A tyrosine on an exposed strand, flanked by a proline, loop backbone and charged helical residues, marked the binding site on a probable molybdenum cofactor guanylyltransferase from Paenibacillus. A 68-residue minibinder laid two helices across this surface. All structures and changes in binding described here came from computation, and none from experiment.

Target: MEISGILLAGGASRRMGVNKALLEIGGVPLISNISSELSAVAHTVMISCSEKDKDSDTYRFLGLPIITDTYAGLGPLGGLHAGLSHSQTEWNAVVACDLPFVTKELLQHIFNRAGNAESNVQAIVPVAANGKVQPLLAMYHINVLPSLEAALENRHSRVMEWLQGLNVLYIPEDEFPDSFMNQRDVLLNMNTPDDYQTVVQQASAKQDGNSET

Starting binder: NPQFEEHLGLVNRAHKRLRRAIDRALAGASEETRRRARERLMRFFDRALAAVQRFFRALSRLERALGL

Modelled complex:
């Protein structure tokens, strides 16, 4: 079963003061690592970003299709809608640019669950041990589009509120194999300069330990 | 919706504790026996998480019907 990948690069980086997608970890821009991992499991990968970033060719260096939101200013749901509207596959992998340690193995695991899901399941979403839901590291069936459009037409932008109306298969963090090199790190979200320092420190420790990722 | 995530968290922590207990109890067992036990556990907790979702969806419907 082929899937499309939707990389959400349209988020504001106001707390960091810089475009976090271009911050380097081990000499590599964050978005480059994420797109590489996503491309390993998805047949096609597209970048959803702001009109400003598209017009400025911010992500042209990735060599991937660039799309922009029809519903500007409504956060990640707008980017998700843009990606799903351009998708030609039933199942779609969605990854935001705040997941510095996401891996193709994690994405493949989520995708395998979609392939075995009951026909009424519309999304496959990881849940951390503390209960935190990761709706922007997830699989979405194309049939979510009507409800997503309804939400966006009404200017509703809250991802968790929209998700509540879907038939979701939640994947507990403990389901991920230990070979993912610490599953807590794989679900880490990077939102602030302090987070970036933590990520850089963890990436250095992993490299020094010569871990088998 | 903090109560929803809180309940998902309770279920996930119970899953983690039980998985660890089963892994210890089956340490001397074959890999196939351990694999089957983990699959049964996975299926059980898939249903548990789905039940949490159904509960909060039903609660939301009730709140809407009552004008809350």
């Amino acid at each position: 079963m082929e899937i499309s990948g939707i990389l959400l690069a349209g988020g504001a980086s106001r707390r960091m003061g810089v475009n976090k997608a271009l911050l380097e970890i081990g000499g590599v821009p964050l978005i480059s690592n994420i797109s590489s991992e996503l491309s390993a499991v998805a047949h096609t990968v597209m970048i959803s970003c702001s009109e400003k970033d598209k017009d400025s060719d911010t992500y042209r260096f990735l060599g991937l299709p660039i799309i922009t939101d029809t519903y500007a200013g409504l956060g990640p749901l707008g980017g998700l809608h843009a990606g799903l509207s351009h998708s030609q596959t039933e199942w779609n992998a969605v990854v935001a640019c705040d997941l510095p340690f996401v891996t193709k193995e994690l994405l493949q695991h989520i995708f395998n669950r979609a392939g075995n899901a009951e026909s009424n399941v519309q999304a496959i979403v990881p849940v951390a041990a503390n209960g935190k839901v990761q709706p922007l590291l997830a699989m979405y069936h194309i049939n979510v589009l009507p409800s997503l459009e309804a939400a966006l037409e009404n200017r509703h932008s809250r991802v968790m509120e929209w998700l509540q109306g879907l038939n979701v298969l939640y994947i507990p963090e403990d389901e991920f194999p230990d070979s993912f090199m610490n599953q807590r790190d794989v679900l880490l979200n990077m939102n602030t300069p302090d987070d970036y320092q933590t990520v850089v420190q963890q990436a250095s420790a992993k490299q020094d330990g010569n871990s088998e990722t | 919706n903090p109560q929803f995530e809180e309940h998902l968290g309770l279920v996930n922590r119970a899953h983690k504790r039980l998985r660890r207990a089963i892994d210890r109890a089956l340490a001397g067992a074959s890999e196939e026996t351990r694999r089957r036990a983990r699959e049964r556990l996975m299926r059980f907790f898939d249903r548990a998480l789905a039940a949490v979702q159904r509960f909060f969806r039903a609660l939301s419907r009730l709140e809407r019907a009552l004008g809350l």

Each mutant was made from the working design, the best sequence up to that point, and replaced it only by scoring above it.

## Mutant 1: E5S

Binder Glu5, in the first helix, lay against the target loop from Gly131 to Val133 and hydrogen-bonded to the Val133 backbone. Serine left predicted affinity essentially unchanged and was not kept. It bonded to the Gly131 backbone instead, perhaps offsetting the lost contacts.

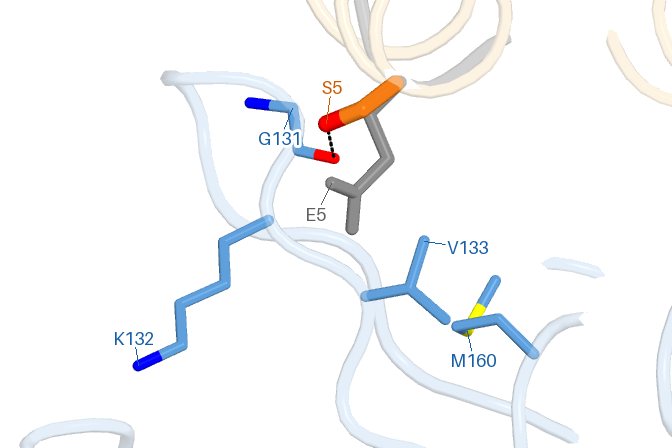
E5S near target Gly131, Lys132, Val133 and Met160, with the old side chain gray, the new one orange and target residues blue. Here and below, any dashes link polar atoms that lie close in one sampled model; the text goes by what most predictions agree on, which may be fewer bonds.

## Mutant 2: F4H

Histidine replaced the neighboring Phe4, whose ring rested on target Met160, Gln164 and Tyr170. The predicted effect was negative. No reliable model of the complex emerged, but a smaller, polar ring plausibly suited this largely nonpolar patch less well.

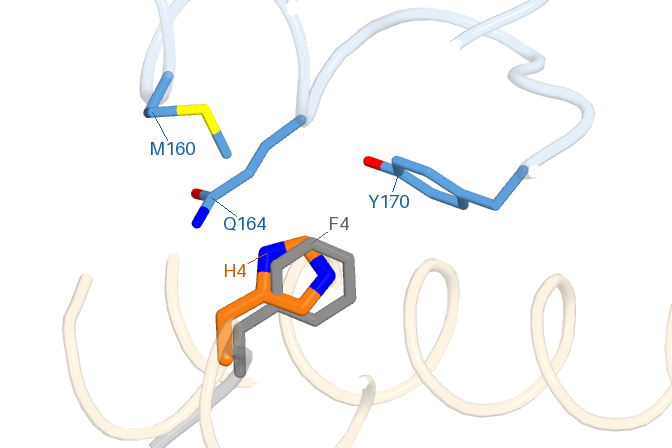
F4H beside target Met160, Gln164 and Tyr170.

## Mutant 3: D46L

In the binder's second helix, Asp46 formed a salt bridge with target Arg113, touched Leu169 and sat near the like charge of Glu175. The leucine mutant scored below the working design. Its placement was uncertain, though losing the salt bridge may have cost more than relieving the repulsion gained.

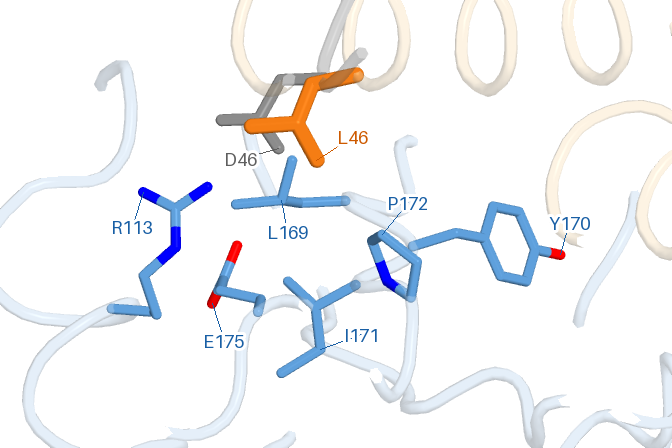
D46L with target residues including Arg113, Leu169 and Glu175.

## Mutant 4: N12W

Asn12, in the first helix, hydrogen-bonded to the backbone of target Val127 and Ala128 and touched Pro172. Tryptophan here was predicted to destabilize the complex. The binder could not be positioned with confidence, possibly because the indole was too bulky for the space.

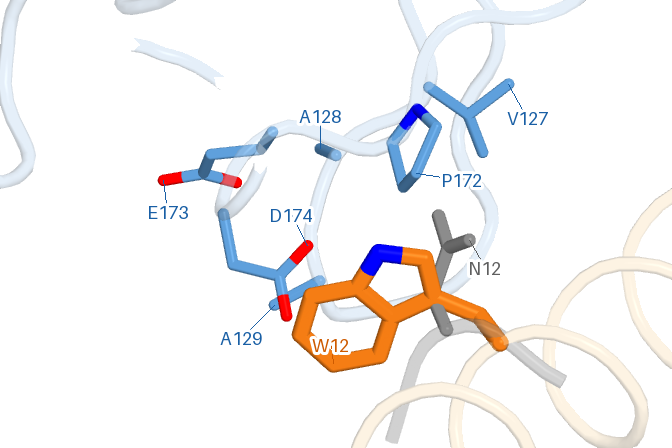
N12W near target Val127, Ala128, Ala129 and Pro172.

## Mutant 5: Q53H

Gln53, in the second helix, lay across target Val168 and Tyr170 and hydrogen-bonded to the Leu166 backbone. With histidine, predicted affinity was much higher, and Q53H entered the working design.

His53 preserved those contacts, leaned on Gln164, and added hydrogen bonds to Tyr170 and the Gln164 backbone. Elsewhere, the backbone of binder Phe56 bonded to Gln164, while binder Arg13 and Arg57 lost bonds to Ala129 and Gln164, respectively. A compact ring with polar nitrogens probably satisfied both the nonpolar surface and the hydrogen-bonding groups around it.

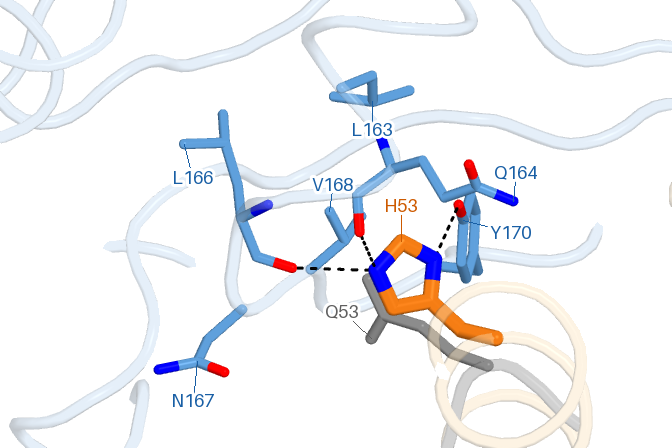
Q53H among target Gln164, Leu166, Val168 and Tyr170.

## Mutant 6: E5R

Arginine reversed the charge of binder Glu5, which still contacted target Gly131, Lys132 and Val133. The predicted effect was neutral, so glutamate stayed. Arg5 touched Gly131 and Lys132 but not Val133. Together with the serine result, this suggested that charge mattered little here.

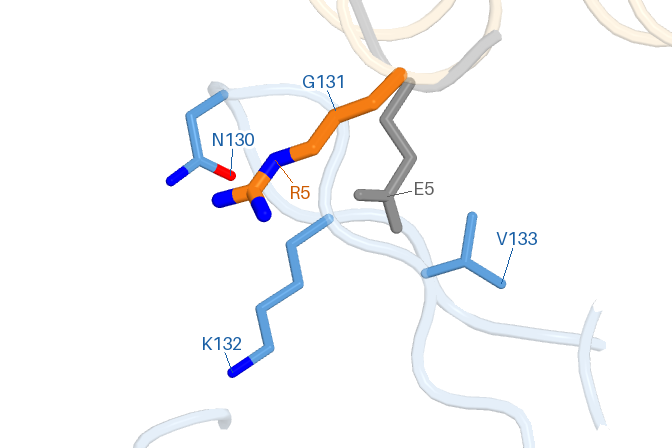
E5R beside the target loop from Asn130 to Val133.

## Mutant 7: H53D

Aspartate replaced binder His53, which had engaged target Gln164, Leu166, Val168 and Tyr170. The mutant was far inferior by the score and gave no trustworthy bound structure. A short carboxylate would be expected to cover less surface and could not donate hydrogen bonds to backbone carbonyls.

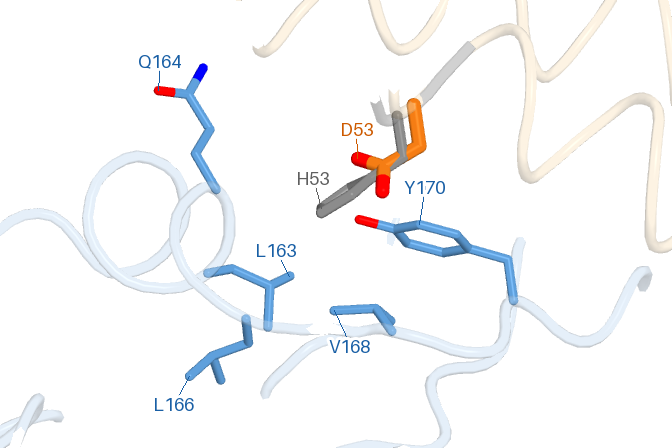
H53D among target Gln164, Leu166, Val168 and Tyr170.

## Mutant 8: A48V

Ala48, in the second helix, had no consistent contact with the target. Valine was predicted to stabilize the complex, and A48V joined Q53H in the working design. Val48 also lacked a persistent target partner, although binder Met42 now rested on target Arg113. The contacts did not clearly explain the gain, which may have arisen from packing within the binder.

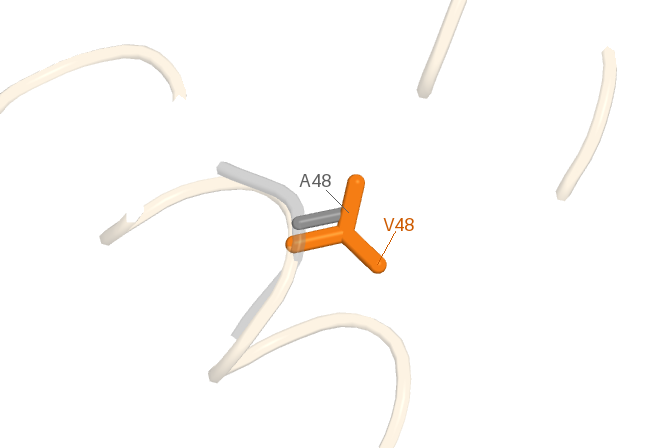
A48V, with no target residue near enough to be drawn.

## Mutant 9: F4V

Valine removed the ring of binder Phe4, which at this stage touched target Met160 and Tyr170. Predicted affinity was much lower. Val4 only grazed Gln164, and although binder Leu8 reached Tyr170, contacts made by binder Asn12, Met42 and Asp46 lapsed. With the histidine result, this implied a need for both reach and nonpolar character.

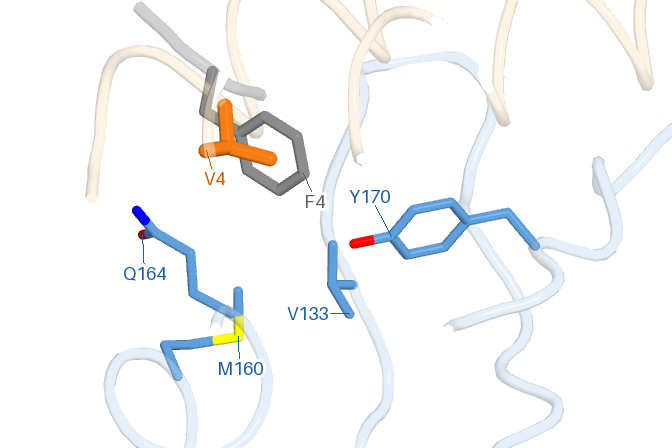
F4V near target Val133, Met160, Gln164 and Tyr170.

## Mutant 10: H53F

Binder His53, hydrogen-bonded to target Tyr170 and the backbone of Gln164 and Leu166, became phenylalanine. The predicted effect was strongly negative. The bound arrangement remained unresolved, but an all-carbon ring could not supply those bonds, so aromatic character alone seemed insufficient.

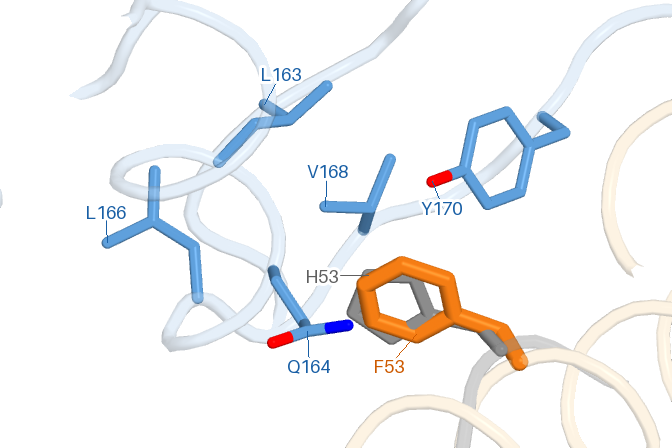
H53F, superimposed on the working design's pose, near target Gln164, Leu166, Val168 and Tyr170.

## Mutant 11: G9W

Gly9, in the first helix, lightly brushed target Ala129, Asn130 and Gly131. The tryptophan mutant scored far below the working design and could not be placed reliably. The loop probably passed too close to admit so large a side chain.

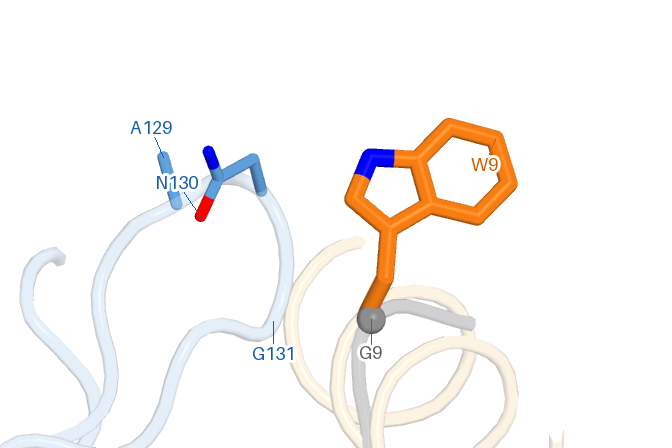
G9W facing target Ala129, Asn130 and Gly131.

## Mutant 12: N12V

Valine replaced binder Asn12, which then hydrogen-bonded to the backbone of target Ala128 and touched Pro172. This mutant was far superior by the score, and N12V was carried forward with A48V/Q53H.

Val12 nestled among Val127, Ala128, Ala129 and Pro172. Binder Arg13, His15 and Arg57 gained contact with target Ala129, Asp174 and Gly165, respectively, while binder Glu5 let go of Lys132 and Val133. Filling a small nonpolar hollow, apparently too tight for tryptophan, seemed to be worth more than the lost hydrogen bond.

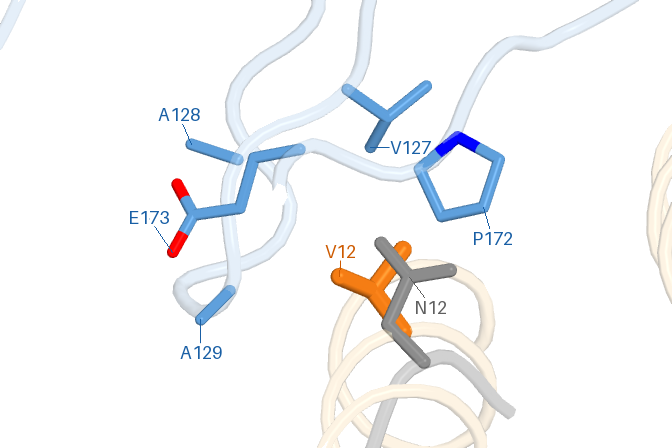
N12V among target Val127, Ala128, Ala129 and Pro172.

## Mutant 13: D46L

Leucine again replaced binder Asp46, still paired with target Arg113 and touching Leu169, now in the N12V/A48V/Q53H background. The mutation was predicted to destabilize the complex greatly. Leu46 contacted Leu169 and Pro172, but the salt bridge disappeared and binder Met42 left Arg113. Added nonpolar contact apparently could not replace the charge pair, consistent with the earlier leucine mutant.

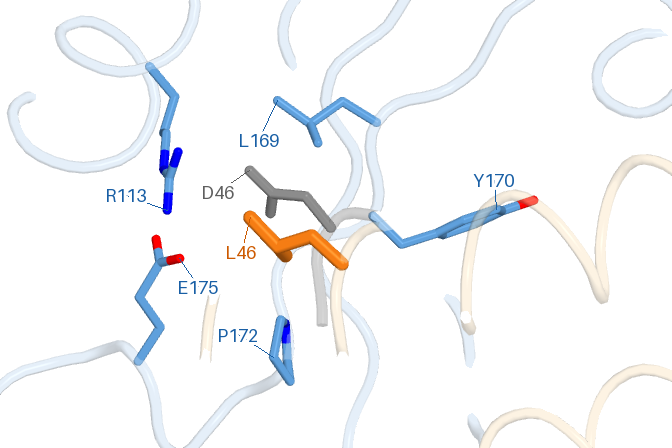
D46L near target Arg113, Leu169, Pro172 and Glu175.

## Mutant 14: R13I

In the working design, Arg13 of the first helix rested on target Ala129 and hydrogen-bonded to its backbone. Isoleucine scored about level with it and was not adopted. Ile13 scarcely reached Ala129, suggesting that the arginine's contacts contributed little overall.

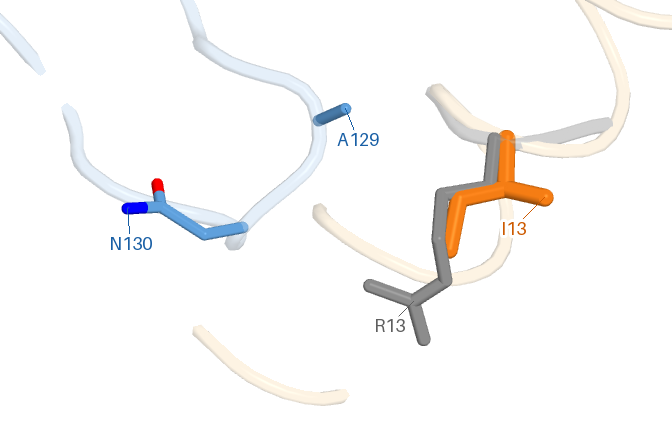
R13I beside target Ala129 and Asn130.

## Mutant 15: H53W

Tryptophan enlarged the ring of binder His53, which sat among target Gln164, Leu166, Val168 and Tyr170. Predicted affinity was far lower, and histidine remained. Trp53 kept the Leu166 backbone bond and extended its packing to Leu163, but lost the hydrogen bonds to Gln164 and Tyr170, while binder Phe4 parted from Met160. Histidine's particular combination of size and polarity likely explained its advantage over every alternative tried.

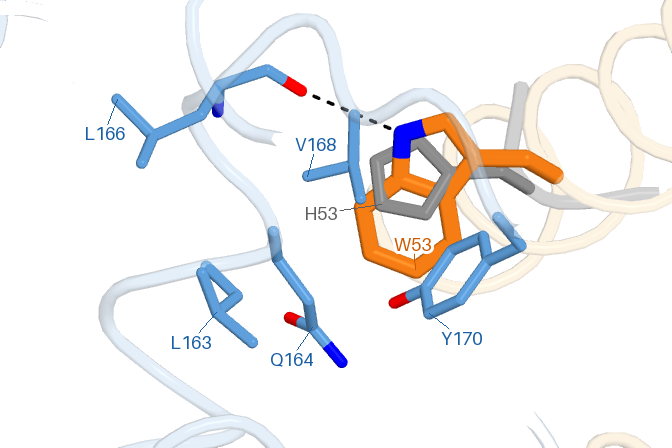
H53W among target Leu163, Gln164, Leu166, Val168 and Tyr170.

## The resulting design

The best design was N12V/A48V/Q53H, which scored far above the starting binder and had a confidently predicted interface.

Final binder: NPQFEEHLGLVVRAHKRLRRAIDRALAGASEETRRRARERLMRFFDRVLAAVHRFFRALSRLERALGL

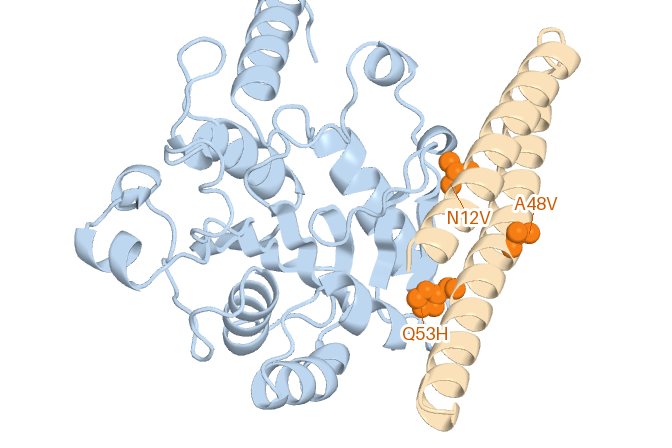
The final complex, with the target pale blue, the binder pale orange and the N12V/A48V/Q53H side chains as orange spheres.

Against this target, the predictions favored a binder that surrounded Tyr170 and Pro172. On the first helix, they called for a large nonpolar ring at position 4, against target Met160 and Tyr170, and a small hydrophobic side chain at position 12, between Val127 and Pro172. On the second, they preferred histidine at position 53 for combined packing and hydrogen bonding, aspartate at position 46 opposite target Arg113, and valine over alanine at the noncontacting position 48. Binder Leu8 and Leu49 added nonpolar contacts but were never varied, and positions 5 and 13 tolerated the substitutions tried.

The predictions disfavored tryptophan at positions 9 and 12, a smaller or more polar residue at position 4, trading the salt bridge at position 46 for hydrophobic contact, and an acidic, purely nonpolar or oversized side chain at position 53.